# Mutating a nanobody against phosphocarrier protein HPr

Target, phosphocarrier protein HPr: MVEKNITIANPSGLHTRPAKRIVDVARAFASEITFIKEGRDGSAKNLLKLMKLGITLGNTITVRCEGEDESAALESISAALASLSE

Starting nanobody, numbered sequentially along the chain: QVQLQESGGGSVQPGGSLTLSCAASGYPFINVYIGWFRQAPGKENEGVAAIFGYGGKTTYADSVKGRFTISRDNAKDTVYLRMNSLKPEDTAIYYCASGFTSSLDPEDWDYWGQGTQVTVSS

A model of the two together, with the target as the first chain:
Amino acid sequence: MVEKNITIANPSGLHTRPAKRIVDVARAFASEITFIKEGRDGSAKNLLKLMKLGITLGNTITVRCEGEDESAALESISAALASLSE
Amino acid sequence: QVQLQESGGGSVQPGGSLTLSCAASGYPFINVYIGWFRQAPGKENEGVAAIFGYGGKTTYADSVKGRFTISRDNAKDTVYLRMNSLKPEDTAIYYCASGFTSSLDPEDWDYWGQGTQVTVSS
């Protein structure tokens, strides 16, 4: 299991389009990928669960990855989050 | 800065084959999808195939399944589209693109190459 704290920097946070981009990357990996905000969590592979976390600009979340490809998953999700512009 | 450069386009007869290449630079492409898109005259840009860097997960449009193969060589940061059994309907400008998406919708993609022409004429 690996995890990292990431502060959300895009204006819309994890609204529909940004969230879908995260889901698309997350589904390329076999590992479980969980976003955690203030004691609530959701799978990064499920669009509705991810959006229900209410993640907005300036929030700090924990990205947790567990599985055979967990380190690569964390790296790719971190890159995807850094890529968000809207 | 991200750069994508297509090559390998040309003219072939129906039933022929071509392989397109997309050379990528300026970004760790292991963390992104690379996709191929095409636009025929008078038609909308449409997704053809996409491949993720890590693990090589692929997606194909139904119209090309079984005929086209997308692959990648991560040591060269290059993605290939091998096109077999080409038909006149495959005539188009082919573009490579990069993004954090497996979508075949062109609007979901971030960076685009300049395009390479493929012509299949009888």

All structures and outcomes here are computed rather than measured, so read every effect on binding as a prediction.

## Step 1: Y54->F + F100->Y

Q: The nanobody's Y54, in CDR2, rests against target F29, D69 and A72, while its F100, in CDR3, covers target V25, A79, A80 and S83. What happens when one ring loses a hydroxyl and the other gains one?

A: Predicted affinity holds about steady, and the starting design remains the parent sequence. Both rings keep their partners, suggesting that they matter more than the hydroxyls.

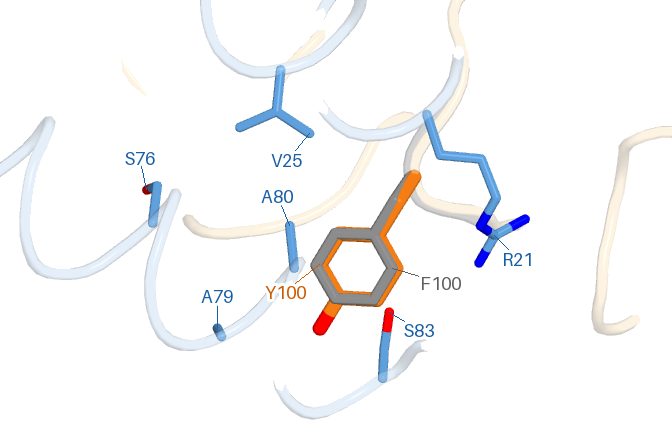
F100->Y, with the old side chain gray, the new one orange, and target residues including V25, A79, A80 and S83 blue. Only one of the repeated predictions is pictured each time, with dashes for its possible hydrogen bonds; only those that persist from model to model count as bonds in the text.

## Step 2: N31->L + S102->G

Q: In CDR1, N31 hydrogen-bonds to target S76 and touches target A79. In CDR3, the backbone of S102 hydrogen-bonds to target D24. How do leucine and glycine fare?

A: Predicted affinity falls sharply, and no reliable binding arrangement emerges. Leucine cannot form asparagine's hydrogen bond and glycine adds flexibility, so either mutation could contribute.

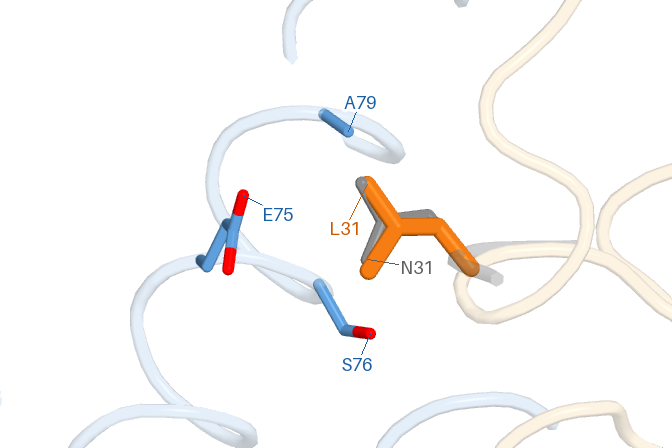
N31->L beside target E75, S76 and A79.

## Step 3: T101->H

Q: CDR3's T101 hydrogen-bonds to target D24. What does histidine do here?

A: It is predicted to destabilize the complex greatly, leaving the nanobody's placement uncertain. The larger ring probably cannot meet the carboxylate as threonine's small hydroxyl does.

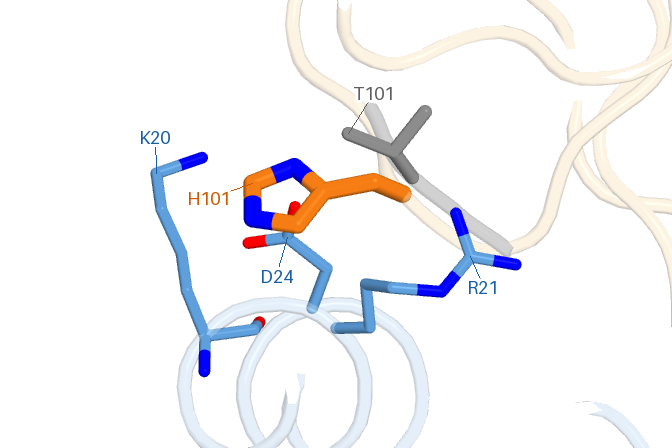
T101->H overlaid on the parent's pose, near target K20, R21 and D24.

## Step 4: Y33->M + F100->Y

Q: CDR1's Y33 hydrogen-bonds to the backbone of target D24, and CDR3's F100 covers the patch around target V25. What follows from methionine and tyrosine?

A: Predicted affinity falls steeply, with no dependable pose. Since F100->Y is tolerated in step 1, losing Y33's ring and hydroxyl is the likelier cause, though it is not tested alone.

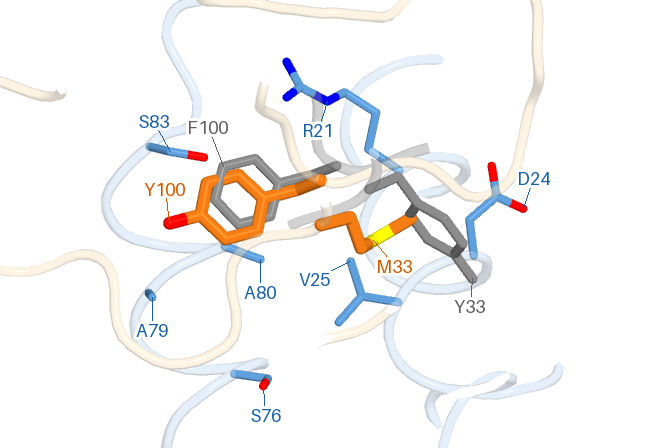
Y33->M + F100->Y among target D24, V25, A79 and S83.

## Step 5: F100->V + D110->W

Q: Within CDR3, F100 lies on the target's V25 patch and D110 forms a salt bridge with target R21. How does the complex respond to valine and tryptophan?

A: The pair is predicted to destabilize it severely, and the new contacts are unresolved. Valine offers less surface and tryptophan has no negative charge, both plausible costs.

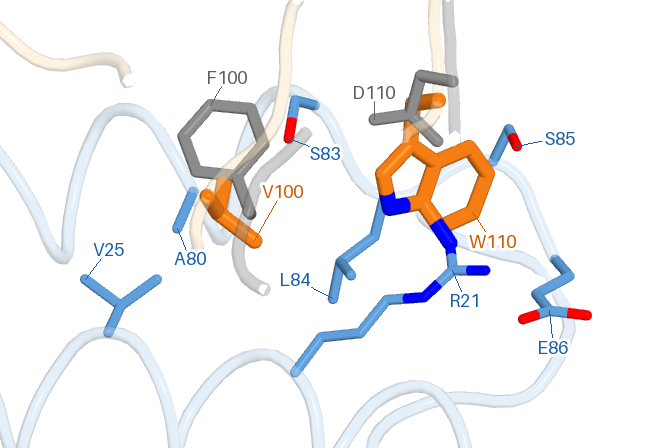
F100->V + D110->W near target R21, V25, A80 and S83.

## Step 6: T101->P + D110->S

Q: CDR3 engages target D24 through T101 and target R21 through D110. What if these positions become proline and serine?

A: Predicted affinity falls a long way, and the pose is uncertain. Proline removes a hydroxyl and constrains the backbone, while serine cannot make a salt bridge. Either or both may be responsible.

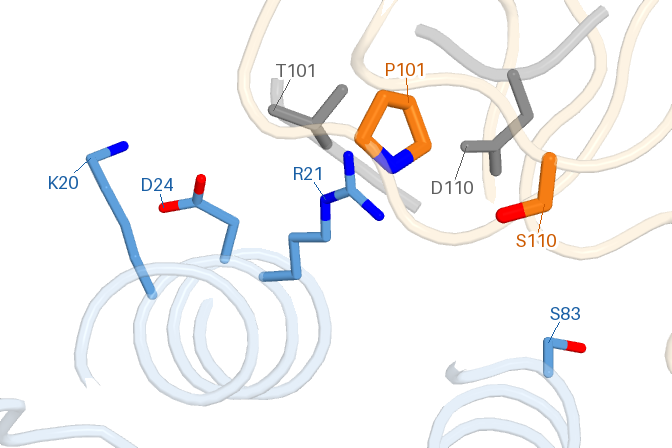
T101->P + D110->S with target K20, R21 and D24.

## Step 7: F100->Y + E107->Y

Q: CDR3's F100 sits on the target's V25 patch, whereas E107, in the same loop, only grazes target R17. What is the effect of tyrosine at both?

A: Predicted affinity falls heavily. Yet the nanobody's Y100 keeps the same partners, and its Y107 makes a backbone hydrogen bond to target R17. These contacts do not explain the result, although losing a negative charge near arginine may matter.

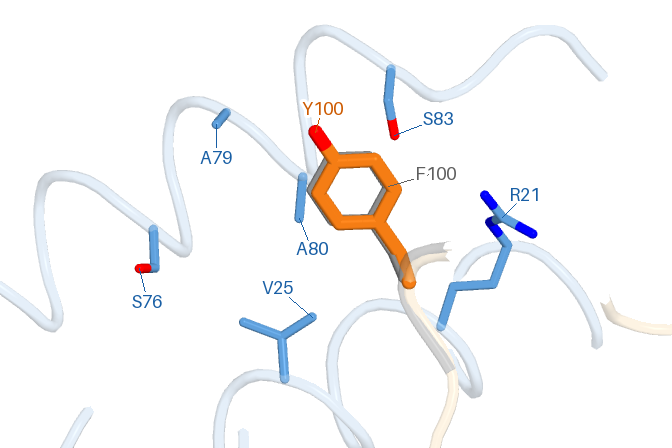
F100->Y against target V25, A79, A80 and S83.

## Step 8: Y54->M

Q: CDR2's Y54 meets the target's loop residues F29 and D69 and helix residue A72. How does methionine compare?

A: This mutation is predicted to destabilize the complex strongly, and no trustworthy pose results. With phenylalanine tolerated in step 1, the site seems to prefer a flat aromatic ring to a flexible chain.

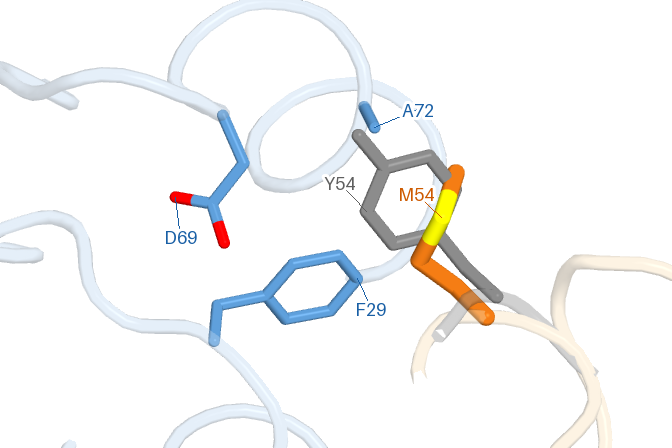
Y54->M beside target F29, D69 and A72.

## Step 9: F52->W

Q: CDR2's F52 nestles against target V25, A28 and F29. What comes of a larger aromatic?

A: Predicted affinity falls sharply, and the binding geometry is unclear. Tryptophan's chemistry suits a nonpolar patch, so its size or shape is probably the obstacle.

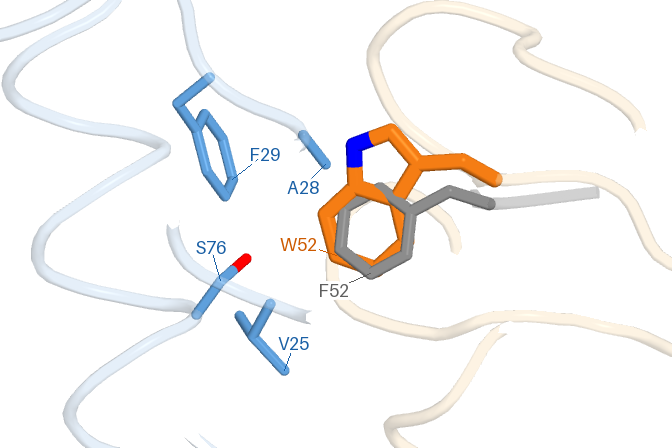
F52->W facing target V25, A28 and F29.

## Step 10: Y54->L + E107->Q

Q: The nanobody's Y54 leans on target F29, D69 and A72, and its E107 brushes target R17. What do leucine and glutamine bring?

A: They are predicted to destabilize the complex greatly, with no settled pose. The lost ring echoes step 8 and the lost charge echoes step 7, but their effects cannot be separated here.

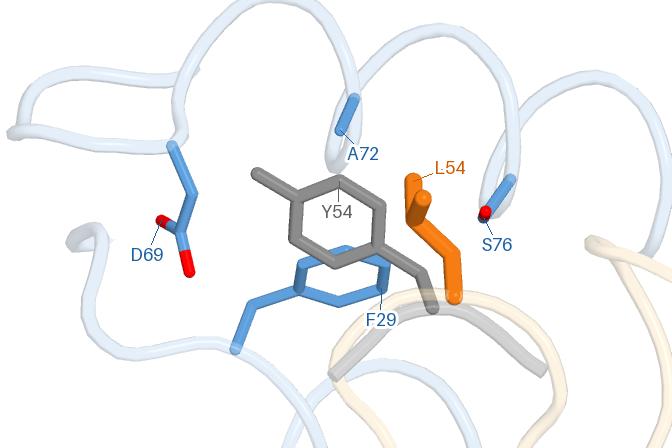
Y54->L near target F29, D69 and A72.

## Step 11: Y27->V + F100->N

Q: CDR1's Y27 just reaches target A79, part of the patch beneath CDR3's F100. What happens when both rings are replaced?

A: Predicted affinity falls steeply, and contacts cannot be assigned reliably. Small, polar asparagine seems a poor match for that largely nonpolar patch, though Y27->V may also contribute.

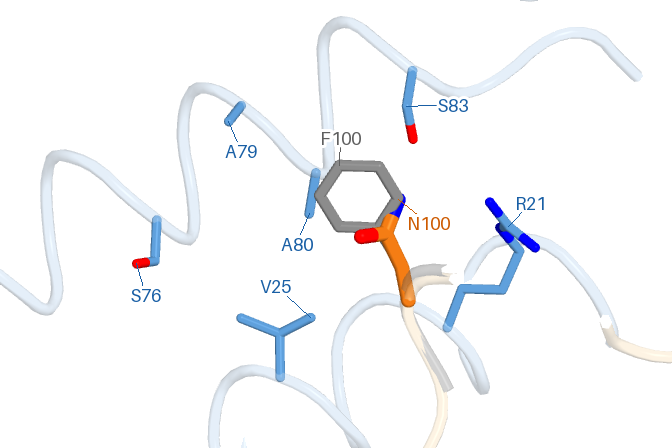
F100->N overlaid on the parent's pose, with target V25, A79, A80 and S83.

## Step 12: S102->G

Q: The nanobody's S102 hydrogen-bonds to target D24 through its backbone. What does glycine do on its own?

A: It is predicted to destabilize the complex severely, leaving the pose in doubt. Glycine retains the backbone atoms, so a loosened CDR3 is a plausible cause. This mutation could account for step 2, which leaves the effect of N31->L unknown.

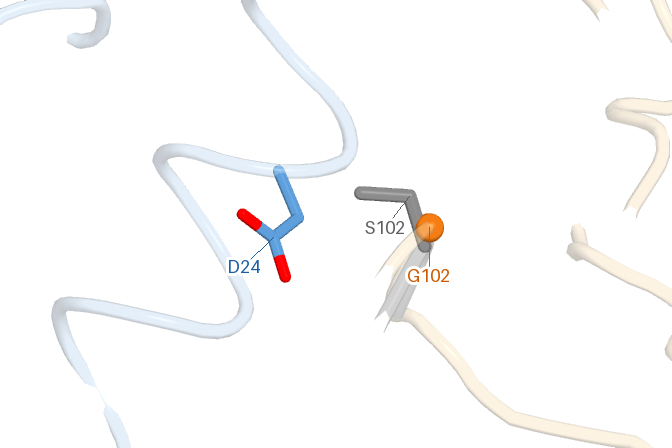
S102->G next to target D24.

## Step 13: S102->Y

Q: What if the same CDR3 serine, with its backbone bond to target D24, becomes tyrosine?

A: Predicted affinity rises, and this variant becomes the parent sequence. The nanobody's Y102 lies against target D24 without the hydrogen bond, and its F100 gains contact with target R21. The added packing may outweigh the lost bond.

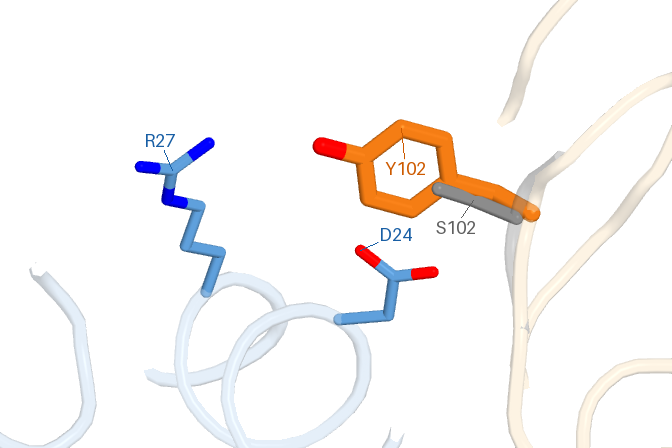
S102->Y alongside target D24 and R27.

## Step 14: F52->H + F100->I

Q: In the new parent sequence, F52 touches target V25, A28 and F29, while F100 spans target R21, V25, A79, A80 and S83. How do histidine and isoleucine fare?

A: Predicted affinity falls far, with no credible placement. Histidine is more polar and isoleucine lacks a flat face, so either could disrupt packing around target V25.

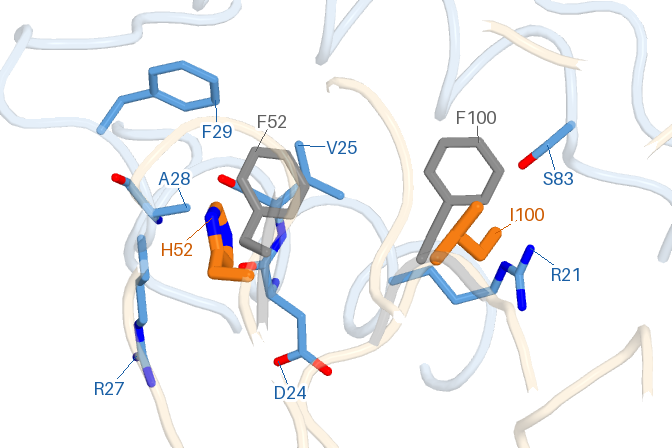
F52->H + F100->I overlaid on the parent's pose, near target R21, V25, A28 and F29.

## Step 15: N31->Y

Q: CDR1's N31 hydrogen-bonds to target S76 and contacts target A79. What does tyrosine change?

A: Predicted affinity falls. The nanobody's Y31 hydrogen-bonds to target E75 and still touches target S76, but the original bond and the contact with target A79 disappear. Elsewhere, nanobody K57 and T101 gain packing with target A28 and D24 respectively, and nanobody Y102 hydrogen-bonds to target R27. These gains apparently cannot replace asparagine's compact fit.

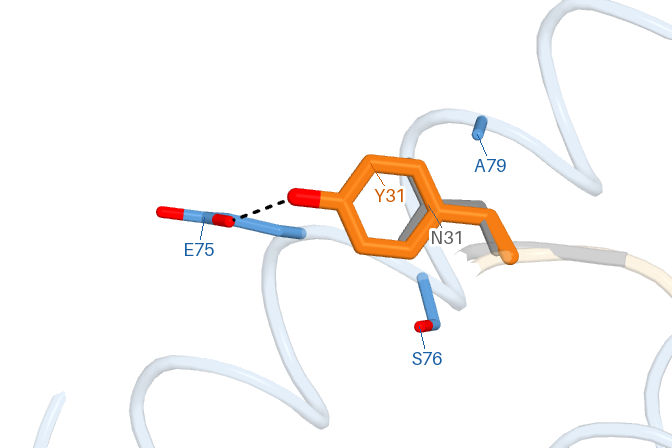
N31->Y beside target E75, S76 and A79.

## Step 16: T101->R

Q: The nanobody's T101 hydrogen-bonds to the negatively charged target D24. What results from arginine here?

A: It is predicted to destabilize the complex greatly, and no reliable pose emerges. As with histidine, the side chain is probably too large, despite its complementary charge.

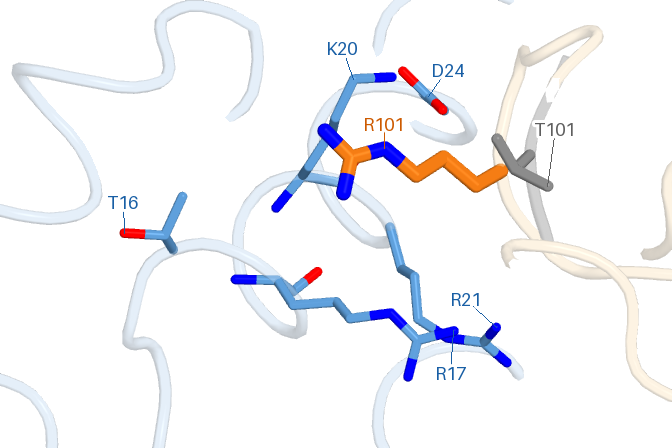
T101->R overlaid on the parent's pose, among target R17, K20, R21 and D24.

## Step 17: Y54->D + S103->L

Q: CDR2's Y54 contacts target F29, D69 and A72, while CDR3's S103 skims target D24. What do aspartate and leucine do?

A: Predicted affinity falls sharply, and the interface is unresolved. Aspartate removes the ring and may repel target D69, although a cost from S103->L cannot be excluded.

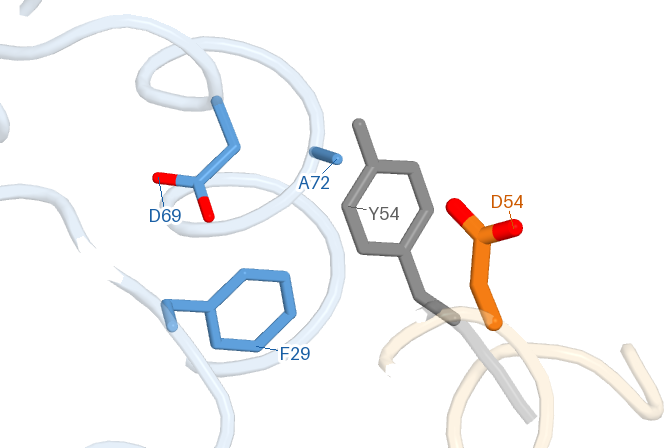
Y54->D overlaid on the parent's pose, beside target F29, D69 and A72.

## Step 18: F100->Y + Y102->N

Q: CDR3's F100 covers target R21, V25, A79, A80 and S83, and its Y102 rests on target D24. How does the complex respond to tyrosine and asparagine?

A: The pair is predicted to stabilize it, and both mutations enter the parent sequence. Nanobody Y100 keeps the patch except target R21, and nanobody N102 only grazes target D24. The nanobody's K57 gains contact with target A28, while its D108 loses a salt bridge with target R17. The contacts do not readily explain the rise, and neither mutation can be credited alone.

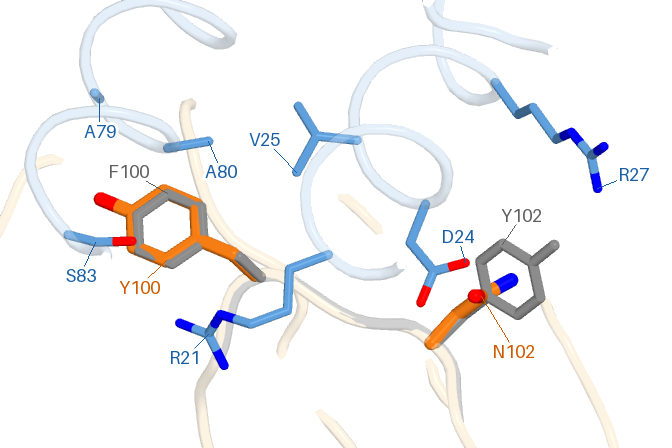
F100->Y + Y102->N with target R21, D24, V25 and A79.

## Step 19: N31->R + S103->D

Q: The nanobody's N31 now hydrogen-bonds to target E75 and S76 and touches target A79, while its S103 lightly contacts target D24. What follows from charging both positions?

A: Predicted affinity falls steeply, with no dependable pose, so the parent sequence stands. Arginine may crowd asparagine's site, and aspartate may repel target D24.

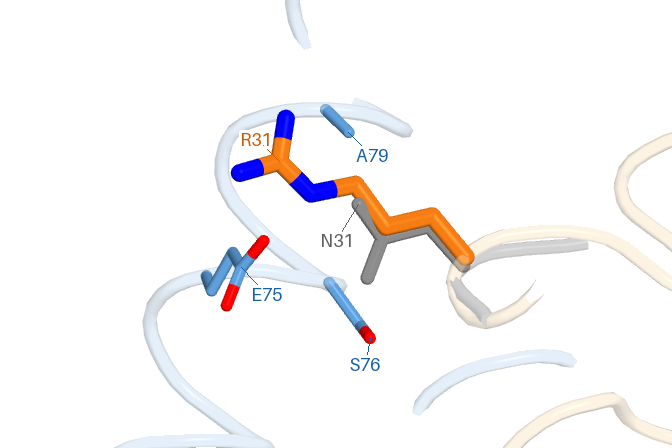
N31->R overlaid on the parent's pose, near target E75, S76 and A79.

## The resulting design: F100->Y + S102->N

The best design comes from step 18, with a confidently modeled interface and a predicted affinity far above that of the start.

Final nanobody: QVQLQESGGGSVQPGGSLTLSCAASGYPFINVYIGWFRQAPGKENEGVAAIFGYGGKTTYADSVKGRFTISRDNAKDTVYLRMNSLKPEDTAIYYCASGYTNSLDPEDWDYWGQGTQVTVSS

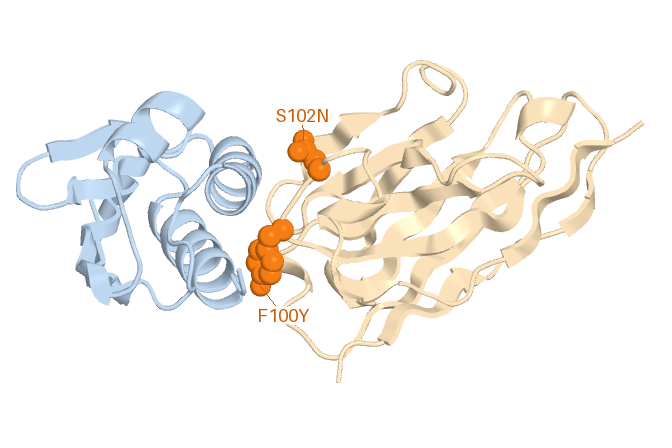
The whole final complex, with HPr pale blue, the nanobody pale orange, and its mutated Y100 and N102 side chains as orange spheres.

The predictions favor aromatic rings over HPr's largely nonpolar surface: phenylalanine at nanobody position 52 against target V25, A28 and F29, and tyrosine or phenylalanine at positions 54 and 100. Position 54 covers target F29, D69 and A72, while position 100 covers target V25, A79, A80 and S83.

Around these rings, they favor well-fitted polar groups. The nanobody's N31 bonds to target E75 and S76, its Y33 and small T101 hold target D24, and its D108 backbone and acidic D110 engage target R21. Position 102 accepts more variety: tyrosine improves on serine, and asparagine paired with Y100 does best.

On the nanobody, the predictions argue against extra bulk at 31, 52 or 101, a nonaromatic residue at 54, and glycine at 102. Less directly, from paired mutations, they also discourage giving up Y33, the ring at 100, or the negative charges at 107 and 110.